Q: The target is bacterial phosphoribosyl-AMP cyclohydrolase: MRPDILTAVRFNEAGLIPAIAQQHDTHEVLMLAWMNSESILETLKTGEVCYYSRSRSTLWRKGETSGHTQKLIEMRLDCDGDTVLLRVDQRGPACHTGNPNCFFQTVGAGGELTQI

The starting minibinder is: GEAMILVEELAKLLRLILAGAIRSGYRDDSPDPYNPDEVAEVVARALLEARGAIPRRVRRILEELLREVKTPRAKRIIRRALARS

A model of the two together, with the target as the first chain:
């Protein structure tokens, strides 16, 4: 039996839906990633967020190596069914520096790149 | 409420796209690099679906972003978000 969410999801032509992870208590947007039907089912089954890696063509269990996992608090689907909002309890920082923003390089006035 | 806070957090991502800061995914254990146009598309779509007016500051960011994105899909959804209010 398939969860009702999979009947409401509008996957794209590659069988994917974008997912936005948000820390449940601070409301901080932590990251964006992609999910397929298998990653959604795995997330619901385990209570730990599992994404789909397009570059590796496989499931990506967030934080499996680092320990910085995302416990699922609530999975929401937008009204058109084409974006998933994951309200999570992020264990550890979303990035290795602990900064609230992990999107990752700043462009200086001279065009040089620096890490945030 | 929660919806307005989400809009403000999404606006932070749009500013990073404009600053050229989005070139790779999360460094910790993310396997995929971010594509700036894809991030812009996802964020703009989320703003289009959010309740409430898009703040004027966020609208200006979207107007600037429209000039920076390359793909027709990203341009289309940003235009829809701008037309919403």
């Amino acid at each position: 039996m398939r969860p009702d969410i999979l009947t409401a999801v509008r996957f794209n032509e590659a069988g994917l839906i974008p997912a936005i992870a948000q820390q449940h208590d601070t409301h901080e947007v932590l990251m964006l990633a992609w999910m397929n039907s298998e990653s959604i089912l795995e997330t619901l089954k385990t209570g730990e967020v599992c994404y789909y890696s397009r570059s590796r063509s496989t499931l990506w269990r967030k934080g499996e190596t680092s320990g910085h996992t995302q416990k699922l608090i609530e999975m929401r689907l937008d009204c058109d069914g084409d974006t998933v909002l994951l309200r999570v309890d992020q264990r550890g920082p979303a990035c290795h520096t602990g900064n609230p923003n992990c999107f990752f390089q700043t462009v200086g006035a001279g065009g040089e790149l620096t890490q945030i | 409420g929660e919806a307005m806070i989400l809009v403000e957090e999404l606006a932070k991502l749009l500013r990073l796209i404009l600053a050229g800061a989005i070139r790779s995914g999360y460094r910790d254990d993310s396997p995929d690099p971010y594509n700036p146009d894809e991030v812009a598309e996802v964020v703009a779509r989320a703003l289009l679906e959010a309740r409430g007016a898009i703040p004027r500051r966020v609208r200006r960011i979207l107007e600037e972003l429209l000039r920076e994105v390359k793909t027709p899909r990203a341009k289309r959804i940003i235009r829809r978000a701008l037309a919403r209010s």

A: All structures and outcomes here are computed rather than measured, with each effect judged by comparing predicted interfaces.

Q: What does the binder variant L10→I/E49→V do?

A: L10 grazes target I20 and V29, while E49 sits against the like charges of target D78 and D80. Predicted affinity decreases sharply, and no reliable pose emerges. Removing a charge clash would ordinarily help, so the contacts don't explain this loss.

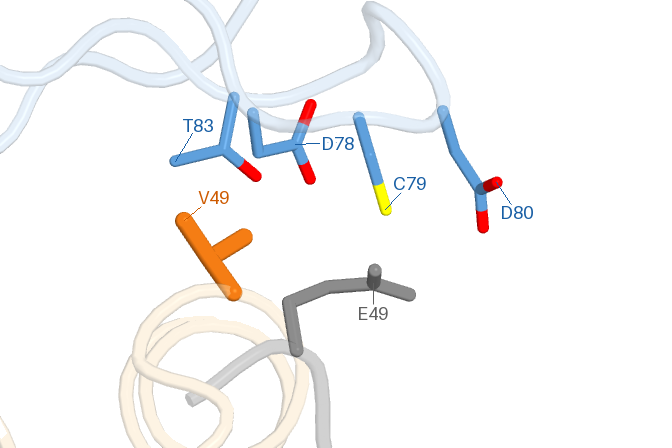
E49→V overlaid on the earlier pose, with the old side chain gray, the new one orange, and target D78, C79, D80 and T83 blue. Each close-up shows one of several predicted models, with close polar atoms joined by dashes; the text counts only contacts that most of the models share.

Q: What about A21→I?

A: This loop alanine rests against target Q105. Predicted affinity increases, making this variant the running best. Isoleucine has no consistent target contact, so the cause is unclear.

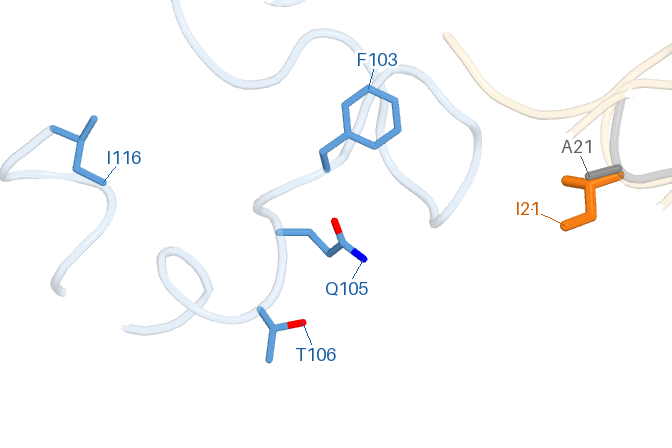
A21→I with target F103, Q105, T106 and I116.

Q: With I21 carried forward, how does D32→V fare?

A: D32, in the binder's loop, hydrogen-bonds to target S53 and S55 and the backbone of R54 and S55. There is a large decrease in predicted affinity, and the pose becomes uncertain. Valine's side chain cannot make those bonds, which probably removes an anchor.

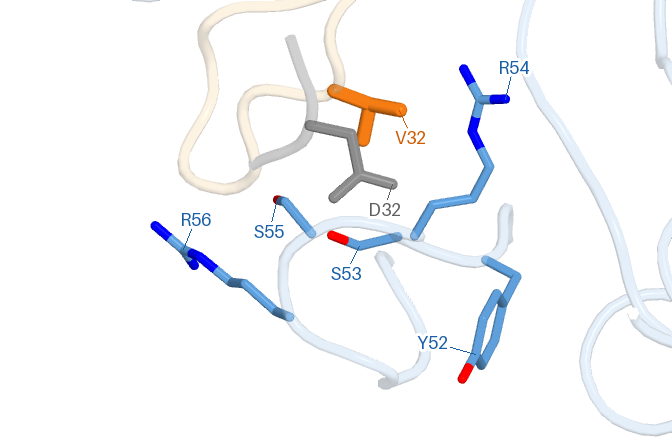
D32→V with target S53, R54 and S55.

Q: And D29→Q/D32→Q/R45→S?

A: Loop residue D29 forms a salt bridge with target K62 and hydrogen-bonds to S66 and the G63 backbone. D32 holds target S53 to S55, and R45 in helix 2 pairs with target D82. Predicted affinity decreases steeply, with no dependable pose. Lost charge pairing may contribute, but no mutation is isolated.

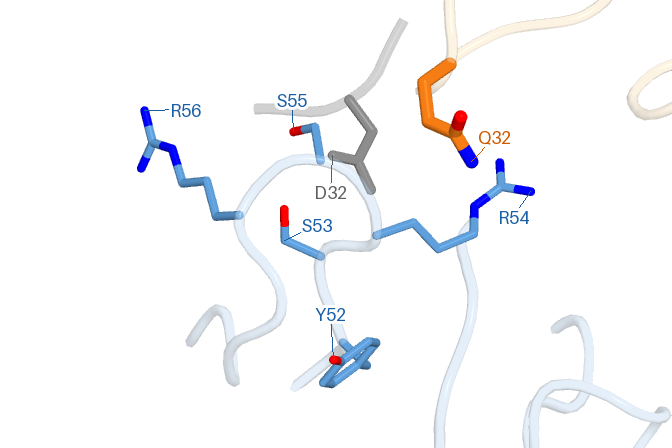
D32→Q overlaid on the earlier pose, with target Y52 to R56.

Q: What happens with E2→Q/D32→T/E38→W?

A: E2 in helix 1 touches target H27 and pairs with R76. D32 bonds to the target serines, while E38 in helix 2 lies against target W34 and pairs with R54. Predicted affinity decreases greatly, and the binder cannot be placed reliably. Missing salt bridges, disrupted hydrogen bonds or tryptophan's bulk could each be responsible.

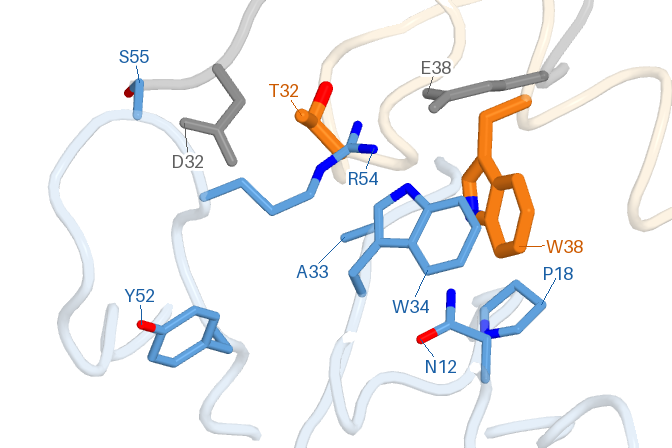
D32→T/E38→W overlaid on the earlier pose, with target W34, R54 and S55.

Q: How about D32→N alone?

A: The aspartate bonds to side chains and backbone across target S53 to S55. Replacing it strongly decreases predicted affinity and leaves the pose unresolved. Asparagine is similar in size but neutral, trading an acceptor oxygen for a donor group, which suggests this site needs the carboxylate itself.

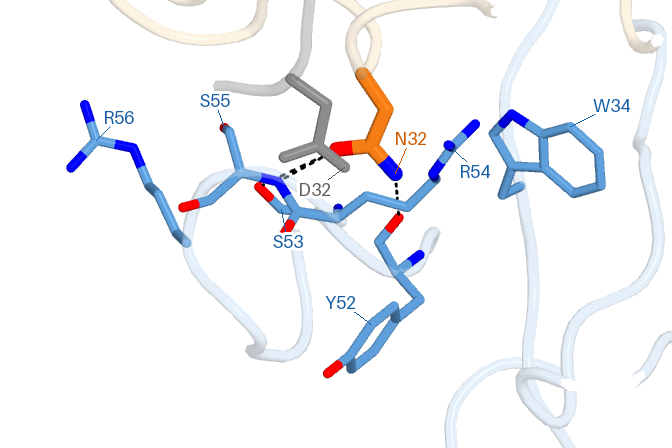
D32→N with target W34 and Y52 to R56.

Q: What comes of L16→K/R27→L/E38→Y?

A: L16 in helix 1 has no lasting contact, loop residue R27 brushes target H96, and E38 engages target W34 and R54. The decrease in predicted affinity is large, with no trustworthy pose. Losing the R54 salt bridge is plausible as a cause, though the other mutations may share the blame.

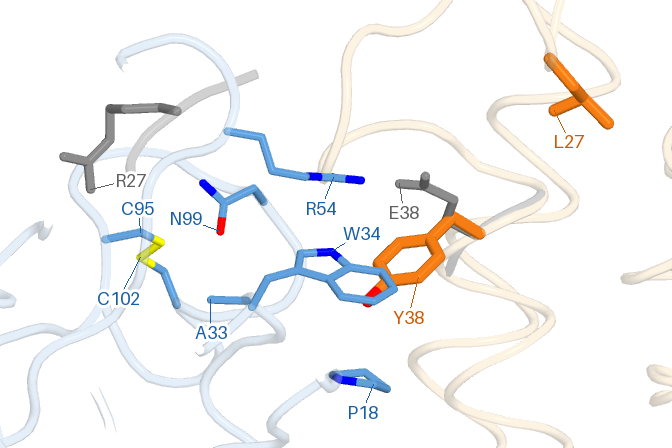
R27→L/E38→Y overlaid on the earlier pose, with target W34, R54, C95 and C102.

Q: And D32→V/V42→W/R45→Y?

A: D32 holds the target serines, V42 in helix 2 nestles against target P18, I20 and L32, and R45 pairs with target D82. Predicted affinity decreases heavily, and no clear pose results. D32→V is already damaging alone, so this says little about the two aromatics.

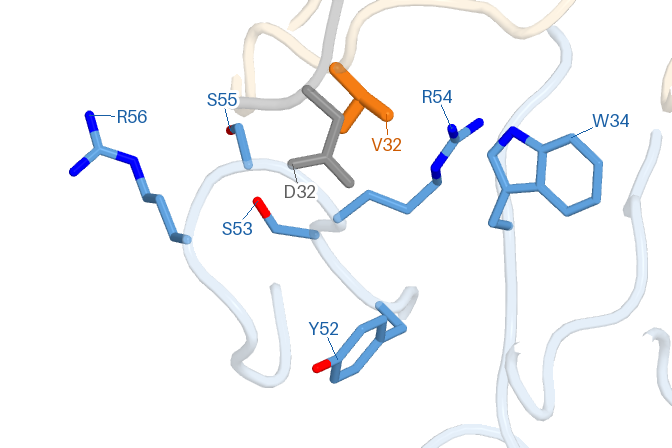
D32→V with target W34, S53, R54 and S55.

Q: What does E38→D/V42→T do?

A: E38 reaches target W34 and R54, and V42 covers the target's nonpolar P18, I20 and L32. Again predicted affinity decreases sharply, leaving the placement uncertain. Aspartate may be too short for the salt bridge, or threonine's hydroxyl may suit the greasy patch poorly.

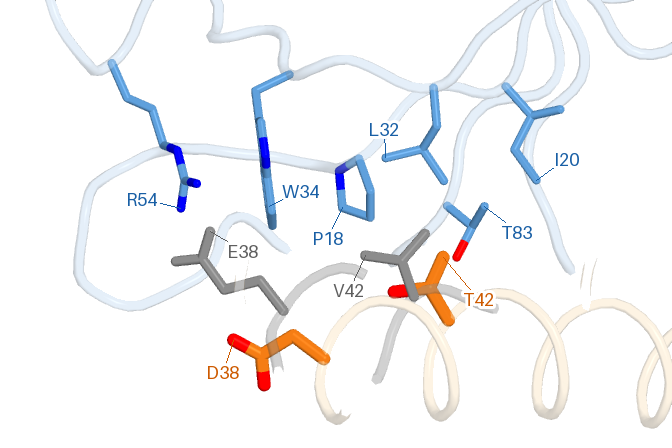
E38→D/V42→T with target P18, I20, L32, W34 and R54.

Q: How does I21→A/D29→E/E49→K fare?

A: I21 has no regular partner, D29 engages target K62, G63 and S66, and E49 in helix 2 faces the acidic target D78 and D80. Predicted affinity increases greatly, and this becomes the running best, with alanine back at position 21.

K49 forms salt bridges with target D78, D80 and D82. E29 keeps the links to target K62 and G63 and leans on W60. The pose shifts, bringing binder L6, L10 and L13 against target L85, I20 and M31 respectively, while binder R45 loses its packing against target D82. Turning repulsion into attraction is a likely contributor, although the mutations aren't separated.

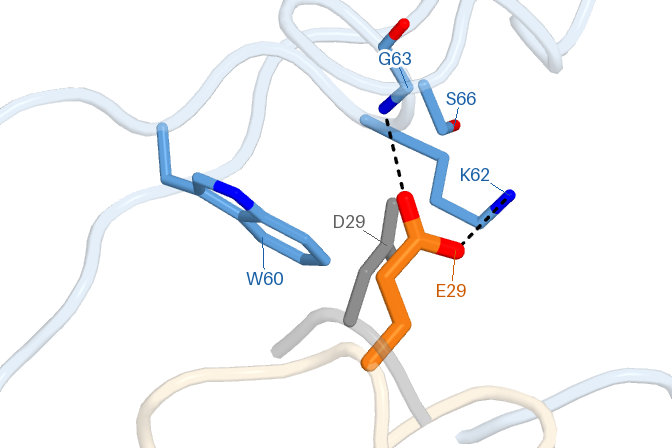
D29→E with target W60, K62, G63 and S66.

Q: From there, what about E29→H/K49→H?

A: E29 pairs with target K62, and K49 with the target's aspartate cluster. The result is a large decrease in predicted affinity. In a shifted pose, H29 only skims target W60 and H96, while H49 hydrogen-bonds to target D78 and D80. Histidine is mostly neutral and probably a poor substitute for these charged partners.

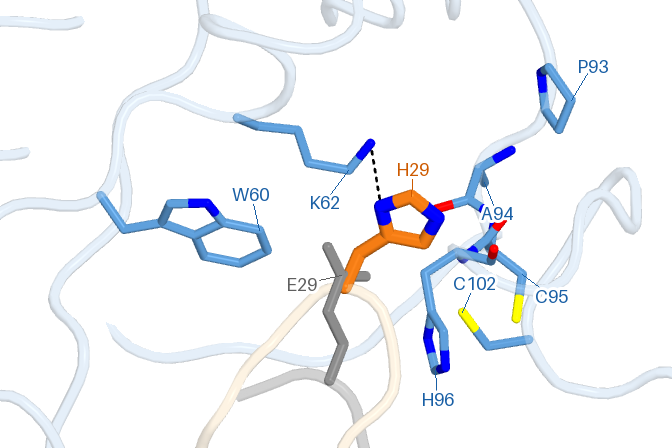
E29→H with target W60, K62 and H96.

Q: And R27→L by itself?

A: In the running best, this loop arginine has no persistent target contact. Predicted affinity decreases steeply. Leucine has no partner either, and binder E29 trades contact with target W60 for a hydrogen bond to H68. These small changes don't account for so large a loss.

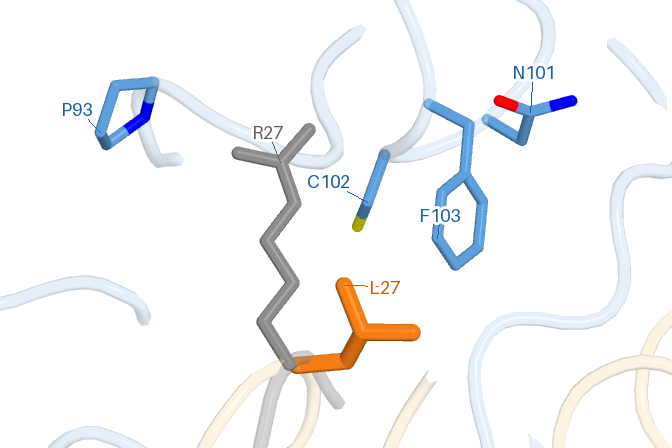
R27→L with target P93, N101, C102 and F103.

Q: What follows from L10→M/Y26→N/V39→Y?

A: L10 in helix 1 lies against target I20 and V29, loop residue Y26 against target K62 and Q90, and V39 in helix 2 against target L32. Together the mutations greatly decrease predicted affinity. The pose moves: M10 retains target I20 and Y39 adds a bond to the target L32 backbone, but N26 finds no stable partner and E29 loses its packing against target W60 and K62. A loosened binder loop may outweigh the new bond.

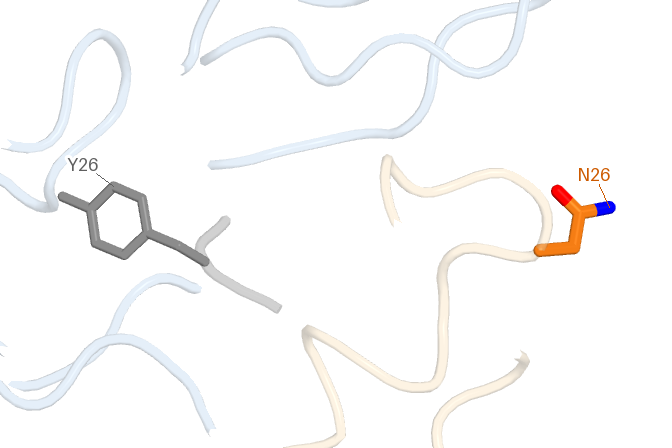
Y26→N with the old binder overlaid on the new pose and no target residue near enough to draw.

Q: What about E9→K/D32→Q?

A: E9 in helix 1 touches target H27, E28 and V29, and D32 bonds to target S53 to S55. Predicted affinity decreases strongly, with no credible pose. This matches every other variant that replaces D32, so lysine's own effect is unknown.

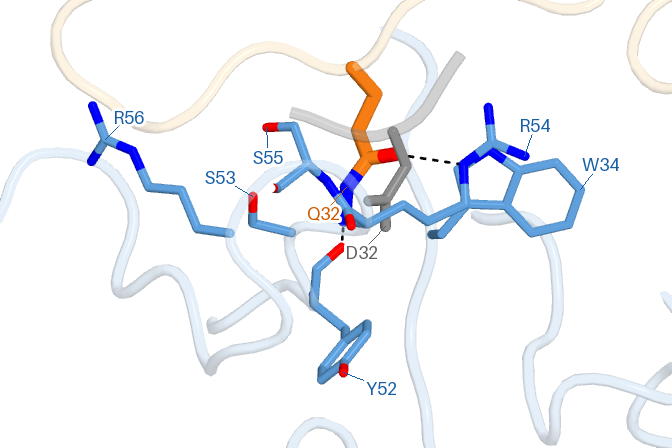
D32→Q with target W34 and Y52 to R56.

Q: How does V42→L compare?

A: V42 sits on target P18, I20 and L32. Predicted affinity is essentially unchanged, so the running best keeps valine. Leucine still meets target P18 and L32. Elsewhere, binder R45 gains contact with target D82, while binder E29 loses target W60 and G63. The patch seems to tolerate a slightly larger aliphatic side chain without rewarding it.

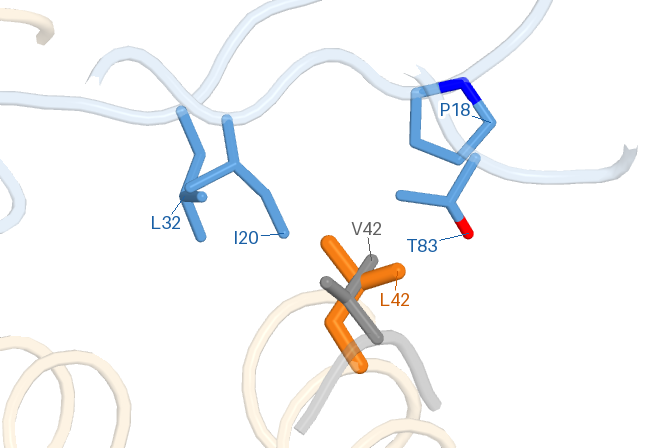
V42→L with target P18, I20, L32 and T83.

Q: And L13→Y/E38→Y/A40→V?

A: L13 in helix 1 contacts target V29 and M31, E38 meets target W34 and R54, and A40 in helix 2 has no regular partner. A steep decrease in predicted affinity follows, and the pose is undetermined. Crowding or the lost salt bridge might explain it. Every variant replacing E38 fares badly, but none changes it alone.

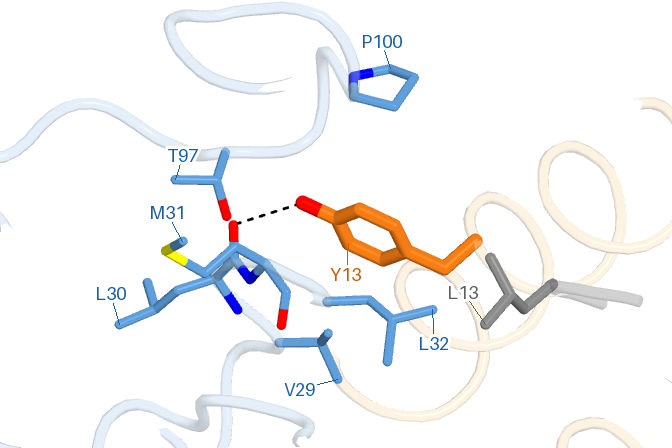
L13→Y with target V29, L30, M31 and L32.

Q: What does A46→Q/I54→D do?

A: Neither A46 in helix 2 nor loop residue I54 consistently touches the target. Predicted affinity increases, and both mutations join the running best. Q46 hydrogen-bonds to target D78 and T83, while D54 finds no lasting partner. Binder E9 adds a bond to the target V29 backbone, and binder E29 exchanges target W60 for H68. Glutamine's reach to a polar patch plausibly helps, though an indirect effect of D54 cannot be excluded.

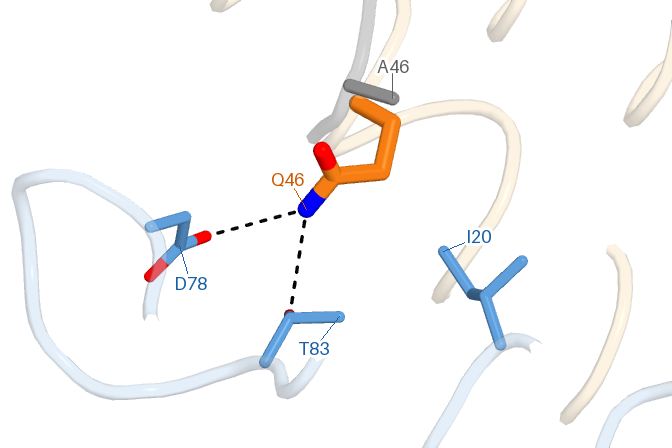
A46→Q with target I20, D78 and T83.

Q: What about L6→K/Y26→E/P31→E?

A: L6 in helix 1 lightly brushes target I20, Q22, V29 and L85. Y26 rests on target L30, K62 and Q90. Loop residue P31 lies against target R56 and W60, its backbone bonding to S55. Predicted affinity decreases sharply. In a shifted pose, K6 has no stable contact, E26 just grazes target H96, and E31 meets target W60 and H96. Charges probably substitute poorly for the rings' packing, though the individual effects are unresolved.

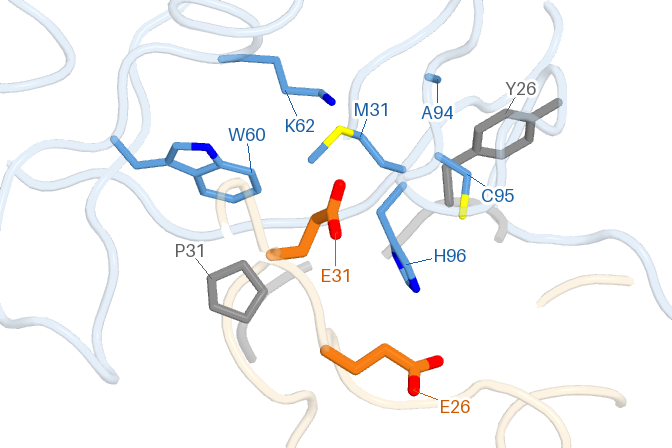
Y26→E/P31→E with target W60, K62 and H96, the old binder overlaid on the new pose.

Q: Which design is best overall?

A: It carries D29→E/A46→Q/E49→K/I54→D, with a confidently modelled interface and a large increase in predicted affinity over the start: GEAMILVEELAKLLRLILAGAIRSGYRDESPDPYNPDEVAEVVARQLLKARGADPRRVRRILEELLREVKTPRAKRIIRRALARS

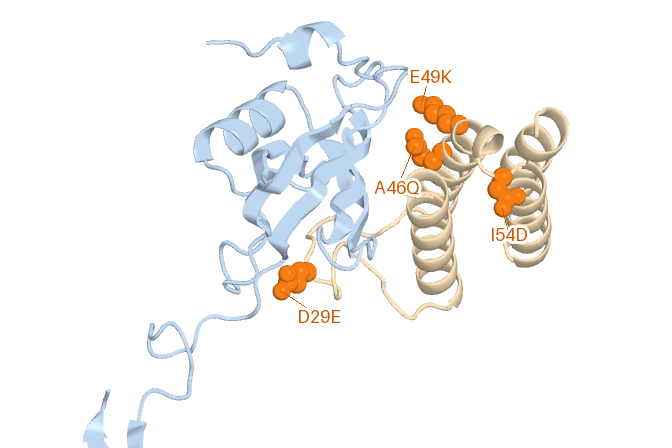
The whole final complex, with the target pale blue, the binder pale orange and side chains that differ from the start as orange spheres.

Q: What does this target want from a binder?

A: In the binder's loop, the predictions most clearly favor aspartate at 32, bonded to target S53 to S55. Mostly from combined mutations, they also favor an acid at 29 for target K62, tyrosine at 26 and proline at 31 for packing, and glutamate at 38 for target W34 and R54. Near the target's acidic D78, D80 and D82, they favor lysine at 49 and a polar glutamine at 46. Aliphatic side chains at binder 10, 13, 39 and 42 cover the nonpolar surface around target I20, M31 and L32, with valine or leucine serving at 42.

The predictions argue against replacing binder D32, even with asparagine, and suggest avoiding an acid opposite the target's aspartates, broken salt bridges, and polar groups at packing positions. They also disfavor leucine in place of binder R27, so a residue without a visible partner is not necessarily free to change.